# Nanobody mutations against an SprT-like protein

The target is an SprT-like protein from an uncultured Caudovirales phage.

Target sequence: MEVPTQASPPRDRQRQSSPFMKIPTQFQLAGSTWTVTQIQDYNLLGSCNRDTRQILLKKNVMQEVKEQTFYHELVHAIYYMLGRDEHDEKEVDVIATFLHHFLQTAKY

Starting nanobody, numbered sequentially along the chain: QVQLVESGGGLVQVGGSLRLSCVVSGSTFSGYLIGWYRQAPGKRREMVADIISEEHINYAGSVKGRFTISRDNAKKTSYLQMNNVKPEDTGVYYCRLESDRDYWGQGTQVTVSS

Structure prediction before any mutation:
Amino acid sequence: MEVPTQASPPRDRQRQSSPFMKIPTQFQLAGSTWTVTQIQDYNLLGSCNRDTRQILLKKNVMQEVKEQTFYHELVHAIYYMLGRDEHDEKEVDVIATFLHHFLQTAKY
Amino acid sequence: QVQLVESGGGLVQVGGSLRLSCVVSGSTFSGYLIGWYRQAPGKRREMVADIISEEHINYAGSVKGRFTISRDNAKKTSYLQMNNVKPEDTGVYYCRLESDRDYWGQGTQVTVSS
């Protein structure tokens, strides 16, 4: 079952997202292709569709909101690829927040 | 109470045309993804086309160039224009509205005959 998502407000953490953390248009999970599309007149912050392997994001939001929403939907996609059809939104939010923060702060 | 009602299905000859409609009631419509899916007996349901706006339309490869999806937000209606139909297009066609959750219609049968 696909779970449409109304993403939460921006997190309480310092909201310093890098403008270089680009949201992809396409990526692979376990050999399956997923697409990411930003939509001008979309009424949700984001969604993850299992049947079409699409992540949709509202285009006209602050970049930090869009990034947080993207990682939220990515966690849903990962769970779908693991064969889990039921997802705990709080768990998804927490994982997405930690992933996003890791990616913002990791040094190489 | 959100309802999706498909109509326009029926018998169509190979190479012919048919137009399906999906009317949505009990929900806002503009700004949400609406799609058409089909299911043949013994097969999994598959996406045929979906649309948010005229700038965001997707088609399954098997129907690209033959089918056209559209929407009329004032009428809360989506259309699927099916041209040059093939026997493989036979099945039950469902519309889907993706909003606060997924809503599905009851389906309309399309049968392509030679």
């Amino acid at each position: 079952m696909e779970v449409p998502t109304q993403a939460s407000p921006p997190r309480d953490r310092q909201r310093q997202s890098s403008p270089f953390m680009k949201i992809p248009t396409q990526f692979q999970l376990a050999g399956s292709t997923w697409t990411v599309t930003q939509i001008q007149d979309y009424n949700l912050l984001g969604s993850c569709n299992r049947d079409t392997r699409q992540i949709l994001l509202k285009k006209n939001v602050m970049q930090e909101v869009k990034e947080q929403t993207f990682y939220h939907e990515l966690v849903h996609a990962i769970y779908y690829m693991l064969g889990r059809d039921e997802h705990d939104e709080k768990e998804v939010d927490v994982i997405a927040t930690f992933l996003h923060h890791f990616l913002q702060t990791a040094k190489y | 109470q959100v309802q999706l009602v498909e109509s326009g299905g029926g018998l169509v000859q190979v190479g012919g045309s048919l137009r399906l409609s999906c009317v949505v009631s009990g929900s806002t419509f503009s700004g949400y993804l609406i799609g058409w899916y089909r299911q043949a007996p013994g097969k999994r349901r598959e996406m045929v086309a979906d649309i948010i706006s005229e700038e965001h339309i997707n088609y399954a490869g098997s129907v690209k160039g033959r089918f056209t999806i559209s929407r009329d937000n004032a009428k809360k209606t989506s259309y699927l224009q099916m041209n040059n139909v093939k026997p493989e297009d036979t099945g039950v066609y469902y519309c889907r509205l993706e909003s606060d959750r997924d809503y599905w219609g009851q389906g309309t049968q399309v049968t392509v005959s030679s």

All structures and binding effects described here are predicted by computation, and none has been measured.

## The region around target Asp51

Step 1 applies Leu33Pro/Arg96Asn to the starting nanobody, the initial baseline. Binder Leu33, in CDR1, grazes target Asn49 and Leu56, while Arg96, in CDR3, forms a salt bridge with target Asp51. The pair is computed to be strongly unfavorable, leaving no reliable binding pose. Lost charge pairing or proline's backbone constraint could be responsible.

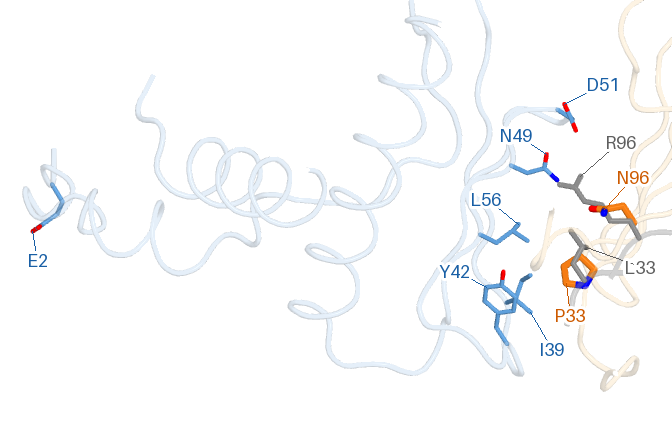
Leu33Pro/Arg96Asn near target Asn49, Asp51 and Leu56, with old side chains gray, new ones orange and target residues blue. Dashes in these pictures mark polar contacts in a single prediction; the description keeps to bonds found in a majority of the models.

Step 2 tests Arg96Leu alone, replacing the same partner of target Asp51. This is also computed to be strongly unfavorable. The binder's placement becomes uncertain, plausibly because a hydrophobic leucine cannot complement the target's carboxylate.

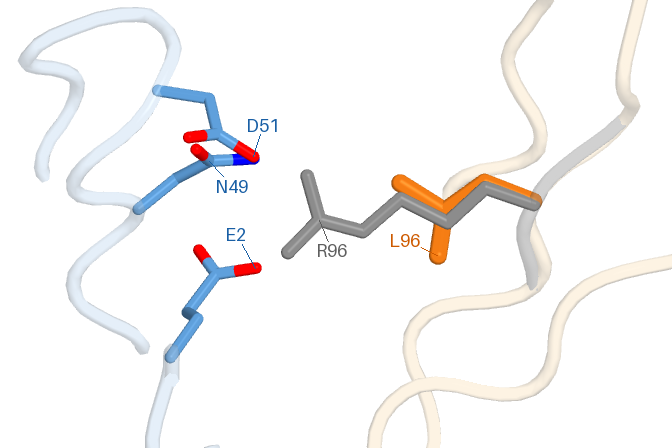
Arg96Leu overlaid on the baseline pose, near target Asn49 and Asp51.

## The target's strands and neighboring loop

Step 3 introduces His56Tyr/Ser99Arg. In CDR2, His56 rests against target Ile39, and in CDR3, Ser99 brushes target Leu44. The combination is computed to be favorable and becomes the baseline. Tyr56 covers target Ile39 and Leu56 and hydrogen-bonds to Gln54, while Arg99 remains peripheral. Binder Glu55 also gains contact with target Ile39 and Gln40, including a hydrogen bond to the latter's backbone. The larger ring may suit these hydrophobic strand residues, although neither mutation is tested alone.

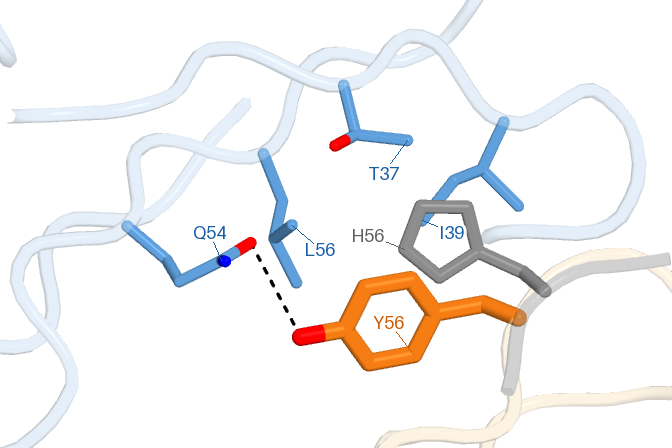
His56Tyr beside target Thr37, Ile39, Gln54 and Leu56.

Step 4 makes Arg96Thr/Arg99Phe. In this baseline, Arg96 only skims target Asn49, as Arg99 does target Leu44. The result is computed to be very unfavorable. Neither replacement keeps a stable contact, binder Glu98 loses a hydrogen bond to target Ser47, and binder Glu55 sits near the like-charged target Asp41. Removing positive charge near an acidic surface may contribute.

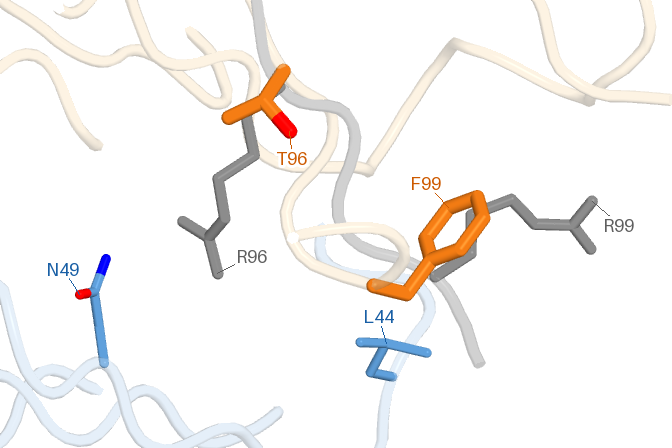
Arg96Thr/Arg99Phe near target Leu44 and Asn49.

Step 5, Tyr32Lys, replaces a CDR1 ring lying against target Asn43 and Leu44. It is computed to be highly unfavorable. No dependable pose emerges, suggesting that a flexible, charged chain is a poor substitute for the broad aromatic face.

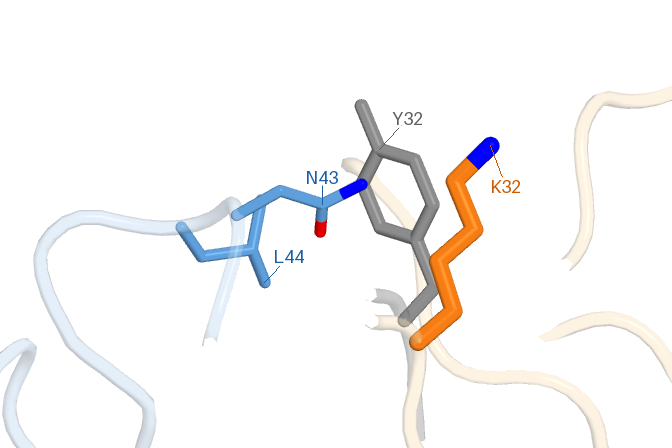
Tyr32Lys beside target Asn43 and Leu44.

In step 6, Glu98Asp shortens a CDR3 residue that hydrogen-bonds to target Tyr42 and Ser47 and leans on Leu44. The change is computed to be roughly neutral and is not kept. Asp98 has only faint contact with target Leu44 and Ser47, so the glutamate's hydrogen bonds appear dispensable.

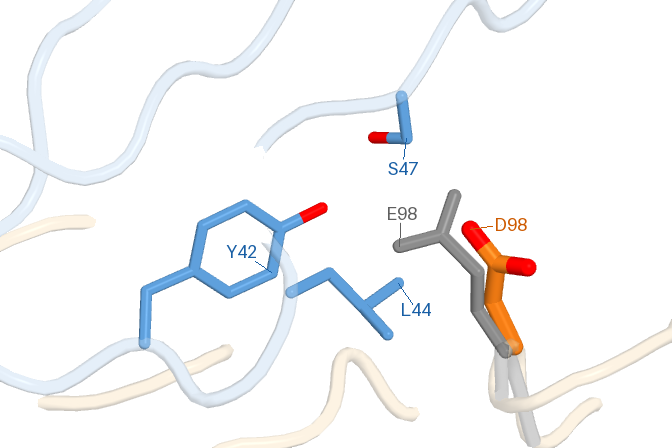
Glu98Asp near target Tyr42, Leu44 and Ser47.

Step 7 tries Thr28Asp at a CDR1 position with no lasting target contact. Its computed effect is about neutral, and Thr28 stays. The aspartate also finds no partner, as expected outside the interface.

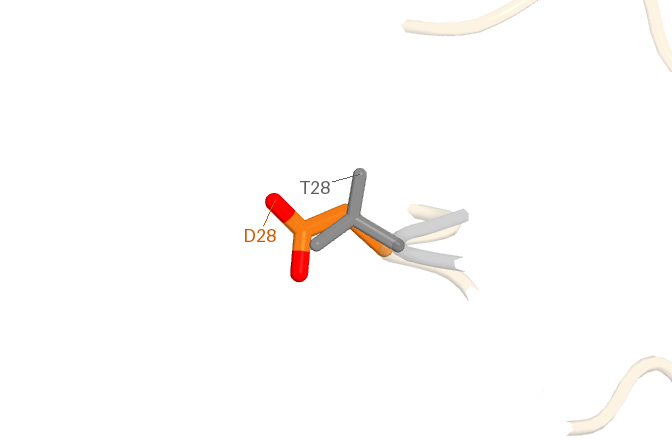
Thr28Asp, with no target residue close enough to draw.

Step 8, Tyr56Phe, removes the hydroxyl from the ring that covers target Ile39 and Leu56 and hydrogen-bonds to Gln54. This too is computed to be essentially neutral, so tyrosine remains. Phe56 loses the hydrogen bond but lies against target Thr37, Ile39 and Leu56. The ring probably matters more than its hydroxyl.

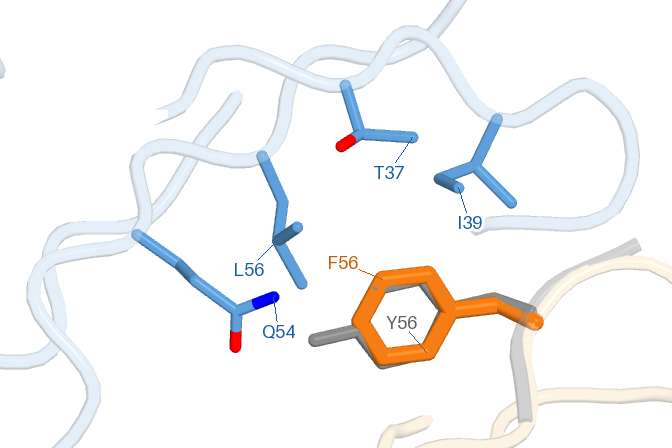
Tyr56Phe among target Thr37, Ile39, Gln54 and Leu56.

Step 9 combines Gly31Tyr/Glu98Phe. CDR1's Gly31 shares a backbone-to-backbone hydrogen bond with target Asn43, while Glu98 engages target Tyr42, Leu44 and Ser47. Together the mutations are computed to be strongly unfavorable, and the pose is no longer credible. Either ring could crowd the target loop, and replacing glycine may disturb the backbone pairing.

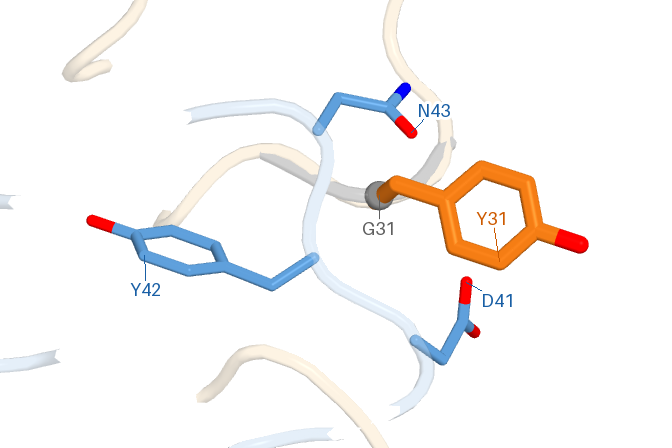
Gly31Tyr overlaid on the baseline pose, near target Asp41, Tyr42 and Asn43.

## The patch from target Ile39 to Leu44

Step 10, Ile52Val, trims a CDR2 side chain nestled against target Ile39 and Tyr42. The mutation is computed to be favorable and joins the baseline. Val52 keeps both contacts, while binder Tyr56 loses its hydrogen bond to target Gln54. A smaller hydrophobic group may fit more comfortably, but the contacts do not explain the gain.

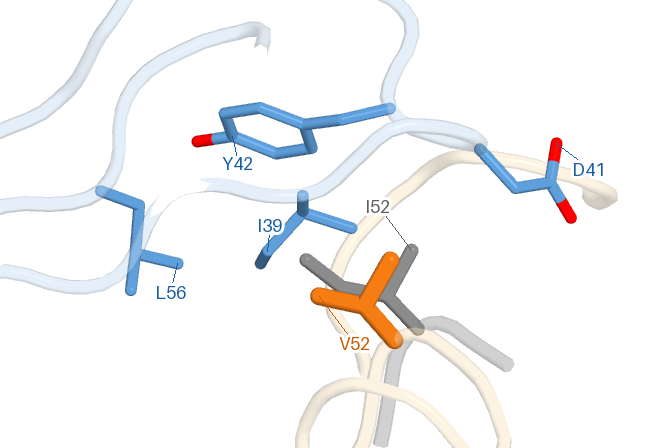
Ile52Val near target Ile39, Asp41, Tyr42 and Leu56.

Step 11 makes Ser30Asn in CDR1, where the serine has a backbone hydrogen bond with target Asn43. Computed to be about neutral, it is set aside. Asn30 retains the bond, which probably depends little on the binder's side chain.

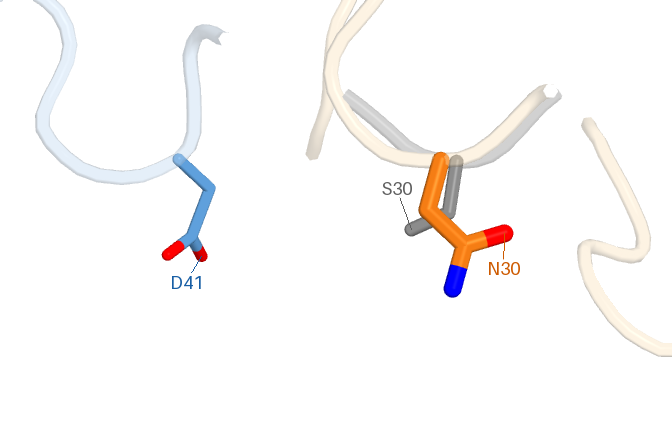
Ser30Asn near target Asp41.

Step 12 pairs Tyr32Arg/Ser53Phe. Tyr32 lies on target Asn43 and Leu44, and CDR2's Ser53 lightly touches target Ile39 and Asp41. This variant is computed to be very unfavorable and has no well-defined pose. Losing the tyrosine ring could suffice, as in step 5, though bulk at position 53 may also interfere.

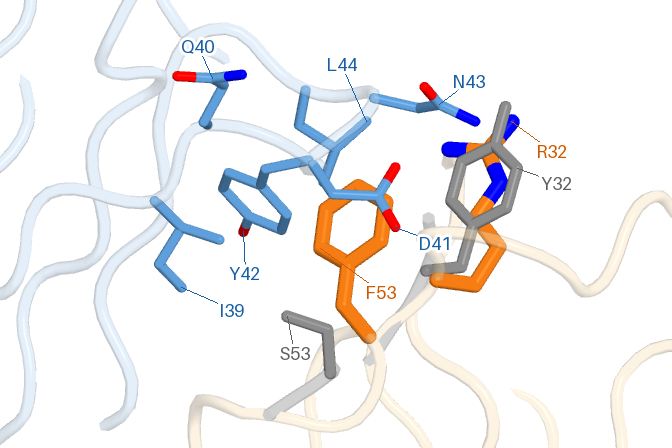
Tyr32Arg/Ser53Phe overlaid on the baseline pose, along target Ile39 through Leu44.

Step 13 introduces Tyr32Glu/Glu98Pro. Tyr32 again starts against target Asn43 and Leu44, while Glu98 now hydrogen-bonds to target Tyr42 and contacts Leu44. The outcome is computed to be strongly unfavorable. Glu32 just reaches target Asn43 and Pro98 just reaches Leu44, although binder Leu33 settles against target Leu56. Poorer coverage of the target loop is a likely cause, and proline may also distort CDR3.

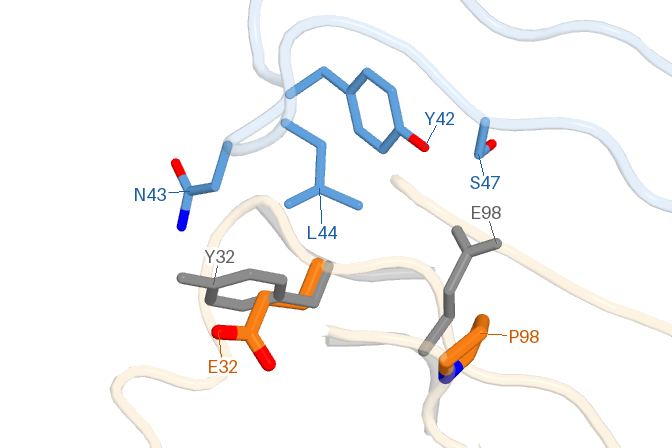
Tyr32Glu/Glu98Pro near target Tyr42, Asn43, Leu44 and Ser47.

In step 14, Val52Ser puts a small polar residue where valine meets target Ile39 and Tyr42. It is computed to be highly unfavorable, with no trustworthy pose. Since both isoleucine and valine fit here, the patch seems to need a hydrophobic partner.

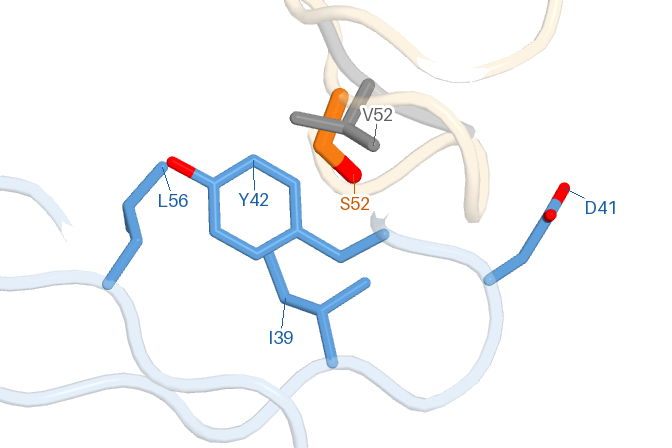
Val52Ser near target Ile39, Asp41, Tyr42 and Leu56.

Step 15 tests Glu55Leu/Asp100Asn. CDR2's Glu55 lies along target Ile39 and Gln40 and hydrogen-bonds to the backbone of Gln40 and Asp41, whereas CDR3's Asp100 has no persistent contact. The pair is computed to be unfavorable. Leu55 only grazes target Gln40 and Asp41, and Asn100 stays unengaged. Binder Ser53 gains a hydrogen bond to target Asp41, Tyr56 trades packing on target Gln54 for a hydrogen bond, and Leu33 meets target Leu56. These shifts may not make up for the lost backbone bonds, though position 55 is not tested alone.

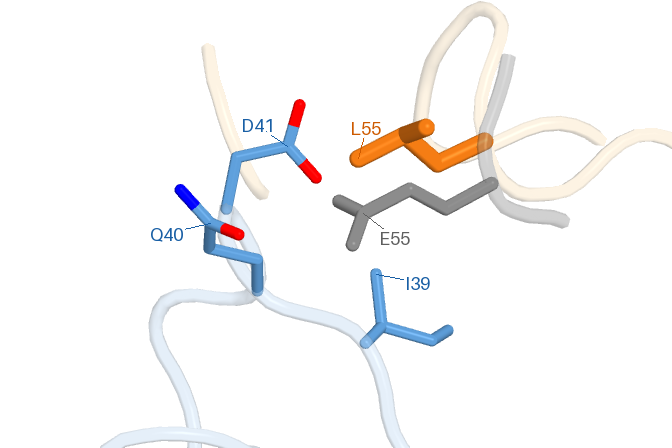
Glu55Leu beside target Ile39, Gln40 and Asp41.

## CDR1 and CDR3 across the target face

Step 16 makes Ser30Gln/Glu98Asp. Ser30 has its backbone hydrogen bond with target Asn43, and Glu98 bonds to target Tyr42 and rests on Leu44. This combination is computed to be favorable and becomes the baseline. Gln30 preserves the backbone bond, Asp98 merely brushes target Leu44 and Ser47, and binder Leu33 closes onto target Leu56. That last contact also appears in unfavorable variants, so the cause is unclear. Glu98Asp alone was neutral on an earlier baseline, but Ser30Gln is never isolated.

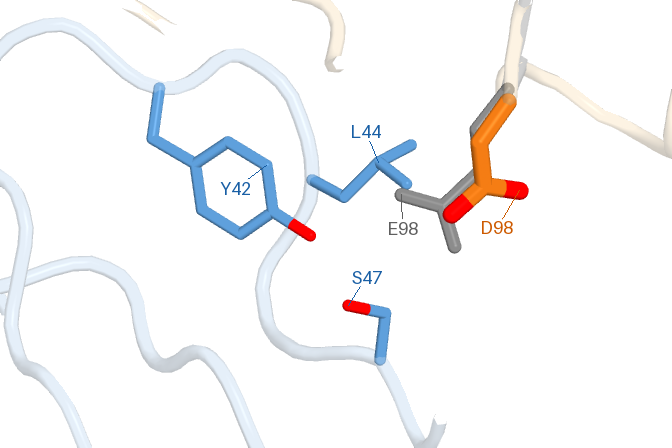
Glu98Asp beside target Tyr42, Leu44 and Ser47.

Step 17 tries Leu33Phe/Arg96Lys, with Leu33 seated against target Leu56 and Arg96 skimming target Asn49. It is computed to be strongly unfavorable. Phe33 makes only glancing contact with target Asn49 and Leu56, as Lys96 does with Asn49 and Asp51. Binder framework residue Tyr37 loses its hydrogen bond to target Asn49. The ring may be too bulky, or lysine may not reproduce arginine's geometry despite sharing its charge.

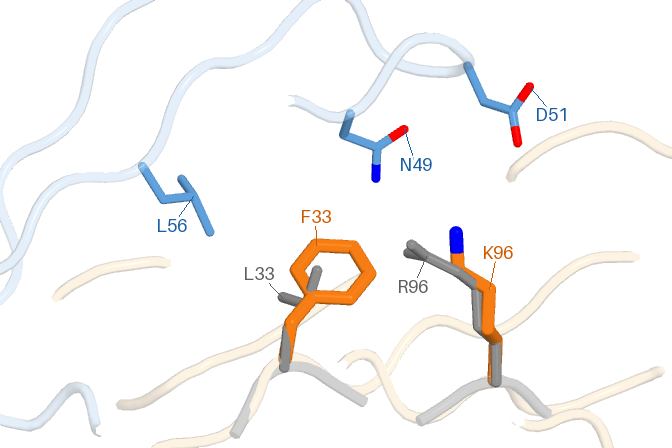
Leu33Phe/Arg96Lys near target Asn49, Asp51 and Leu56.

Step 18, Leu33Val, shortens the same partner of target Leu56. The effect is computed to be roughly neutral, and leucine stays. Val33 lightly touches target Tyr42 and Leu56, while binder Val52 loses its packing against target Tyr42. A smaller aliphatic residue at position 33 appears tolerable.

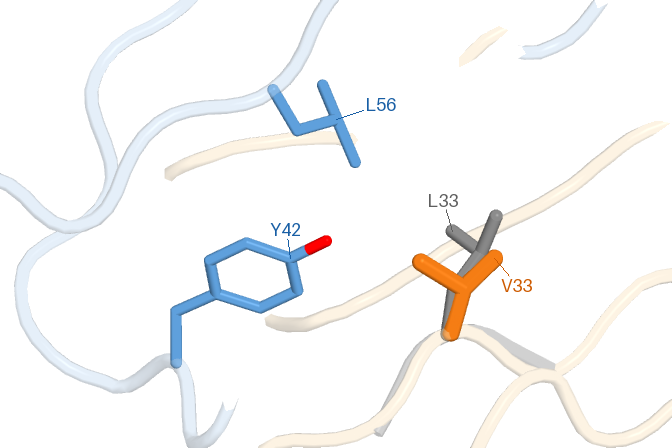
Leu33Val near target Tyr42 and Leu56.

## The interface as a whole

The best design carries Ser30Gln/Ile52Val/His56Tyr/Glu98Asp/Ser99Arg. It is computed to be far more favorable than the start, with a confidently predicted interface.

Final sequence: QVQLVESGGGLVQVGGSLRLSCVVSGSTFQGYLIGWYRQAPGKRREMVADIVSEEYINYAGSVKGRFTISRDNAKKTSYLQMNNVKPEDTGVYYCRLDRDRDYWGQGTQVTVSS

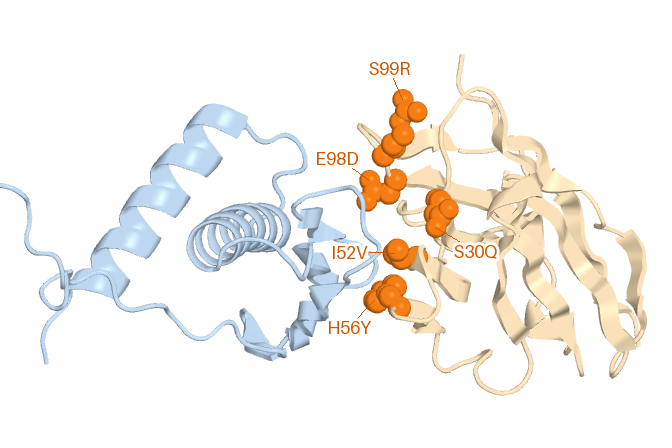
The final complex, with the target pale blue, the binder pale orange and mutated side chains shown as orange spheres.

The predictions favor hydrophobic coverage of the target's strands and the adjoining loop: a compact valine at binder position 52 against target Ile39 and Tyr42, tyrosine or phenylalanine at 56 over target Ile39 and Leu56, and leucine or valine at 33. Binder Glu55 adds hydrogen bonds to the backbone of target Gln40 and Asp41.

At target Asn43 and Leu44, they favor keeping binder Tyr32 and the backbone hydrogen bonds of positions 30 and 31, with glycine at 31. In the framework, Tyr37 meets target Asn49 and Asp51, and Met47 meets target Thr52. Arg96 is worth retaining even where its direct contact is slight, and position 98 accepts either acidic residue.

The clearest changes to avoid, each computed to be unfavorable alone, are lysine at 32, serine at 52 and leucine at 96. Other charged residues at 32, proline at 33 or 98, leucine at 55 and added rings at 31, 33, 53, 98 or 99 are also suspect, though they are tested only in combination.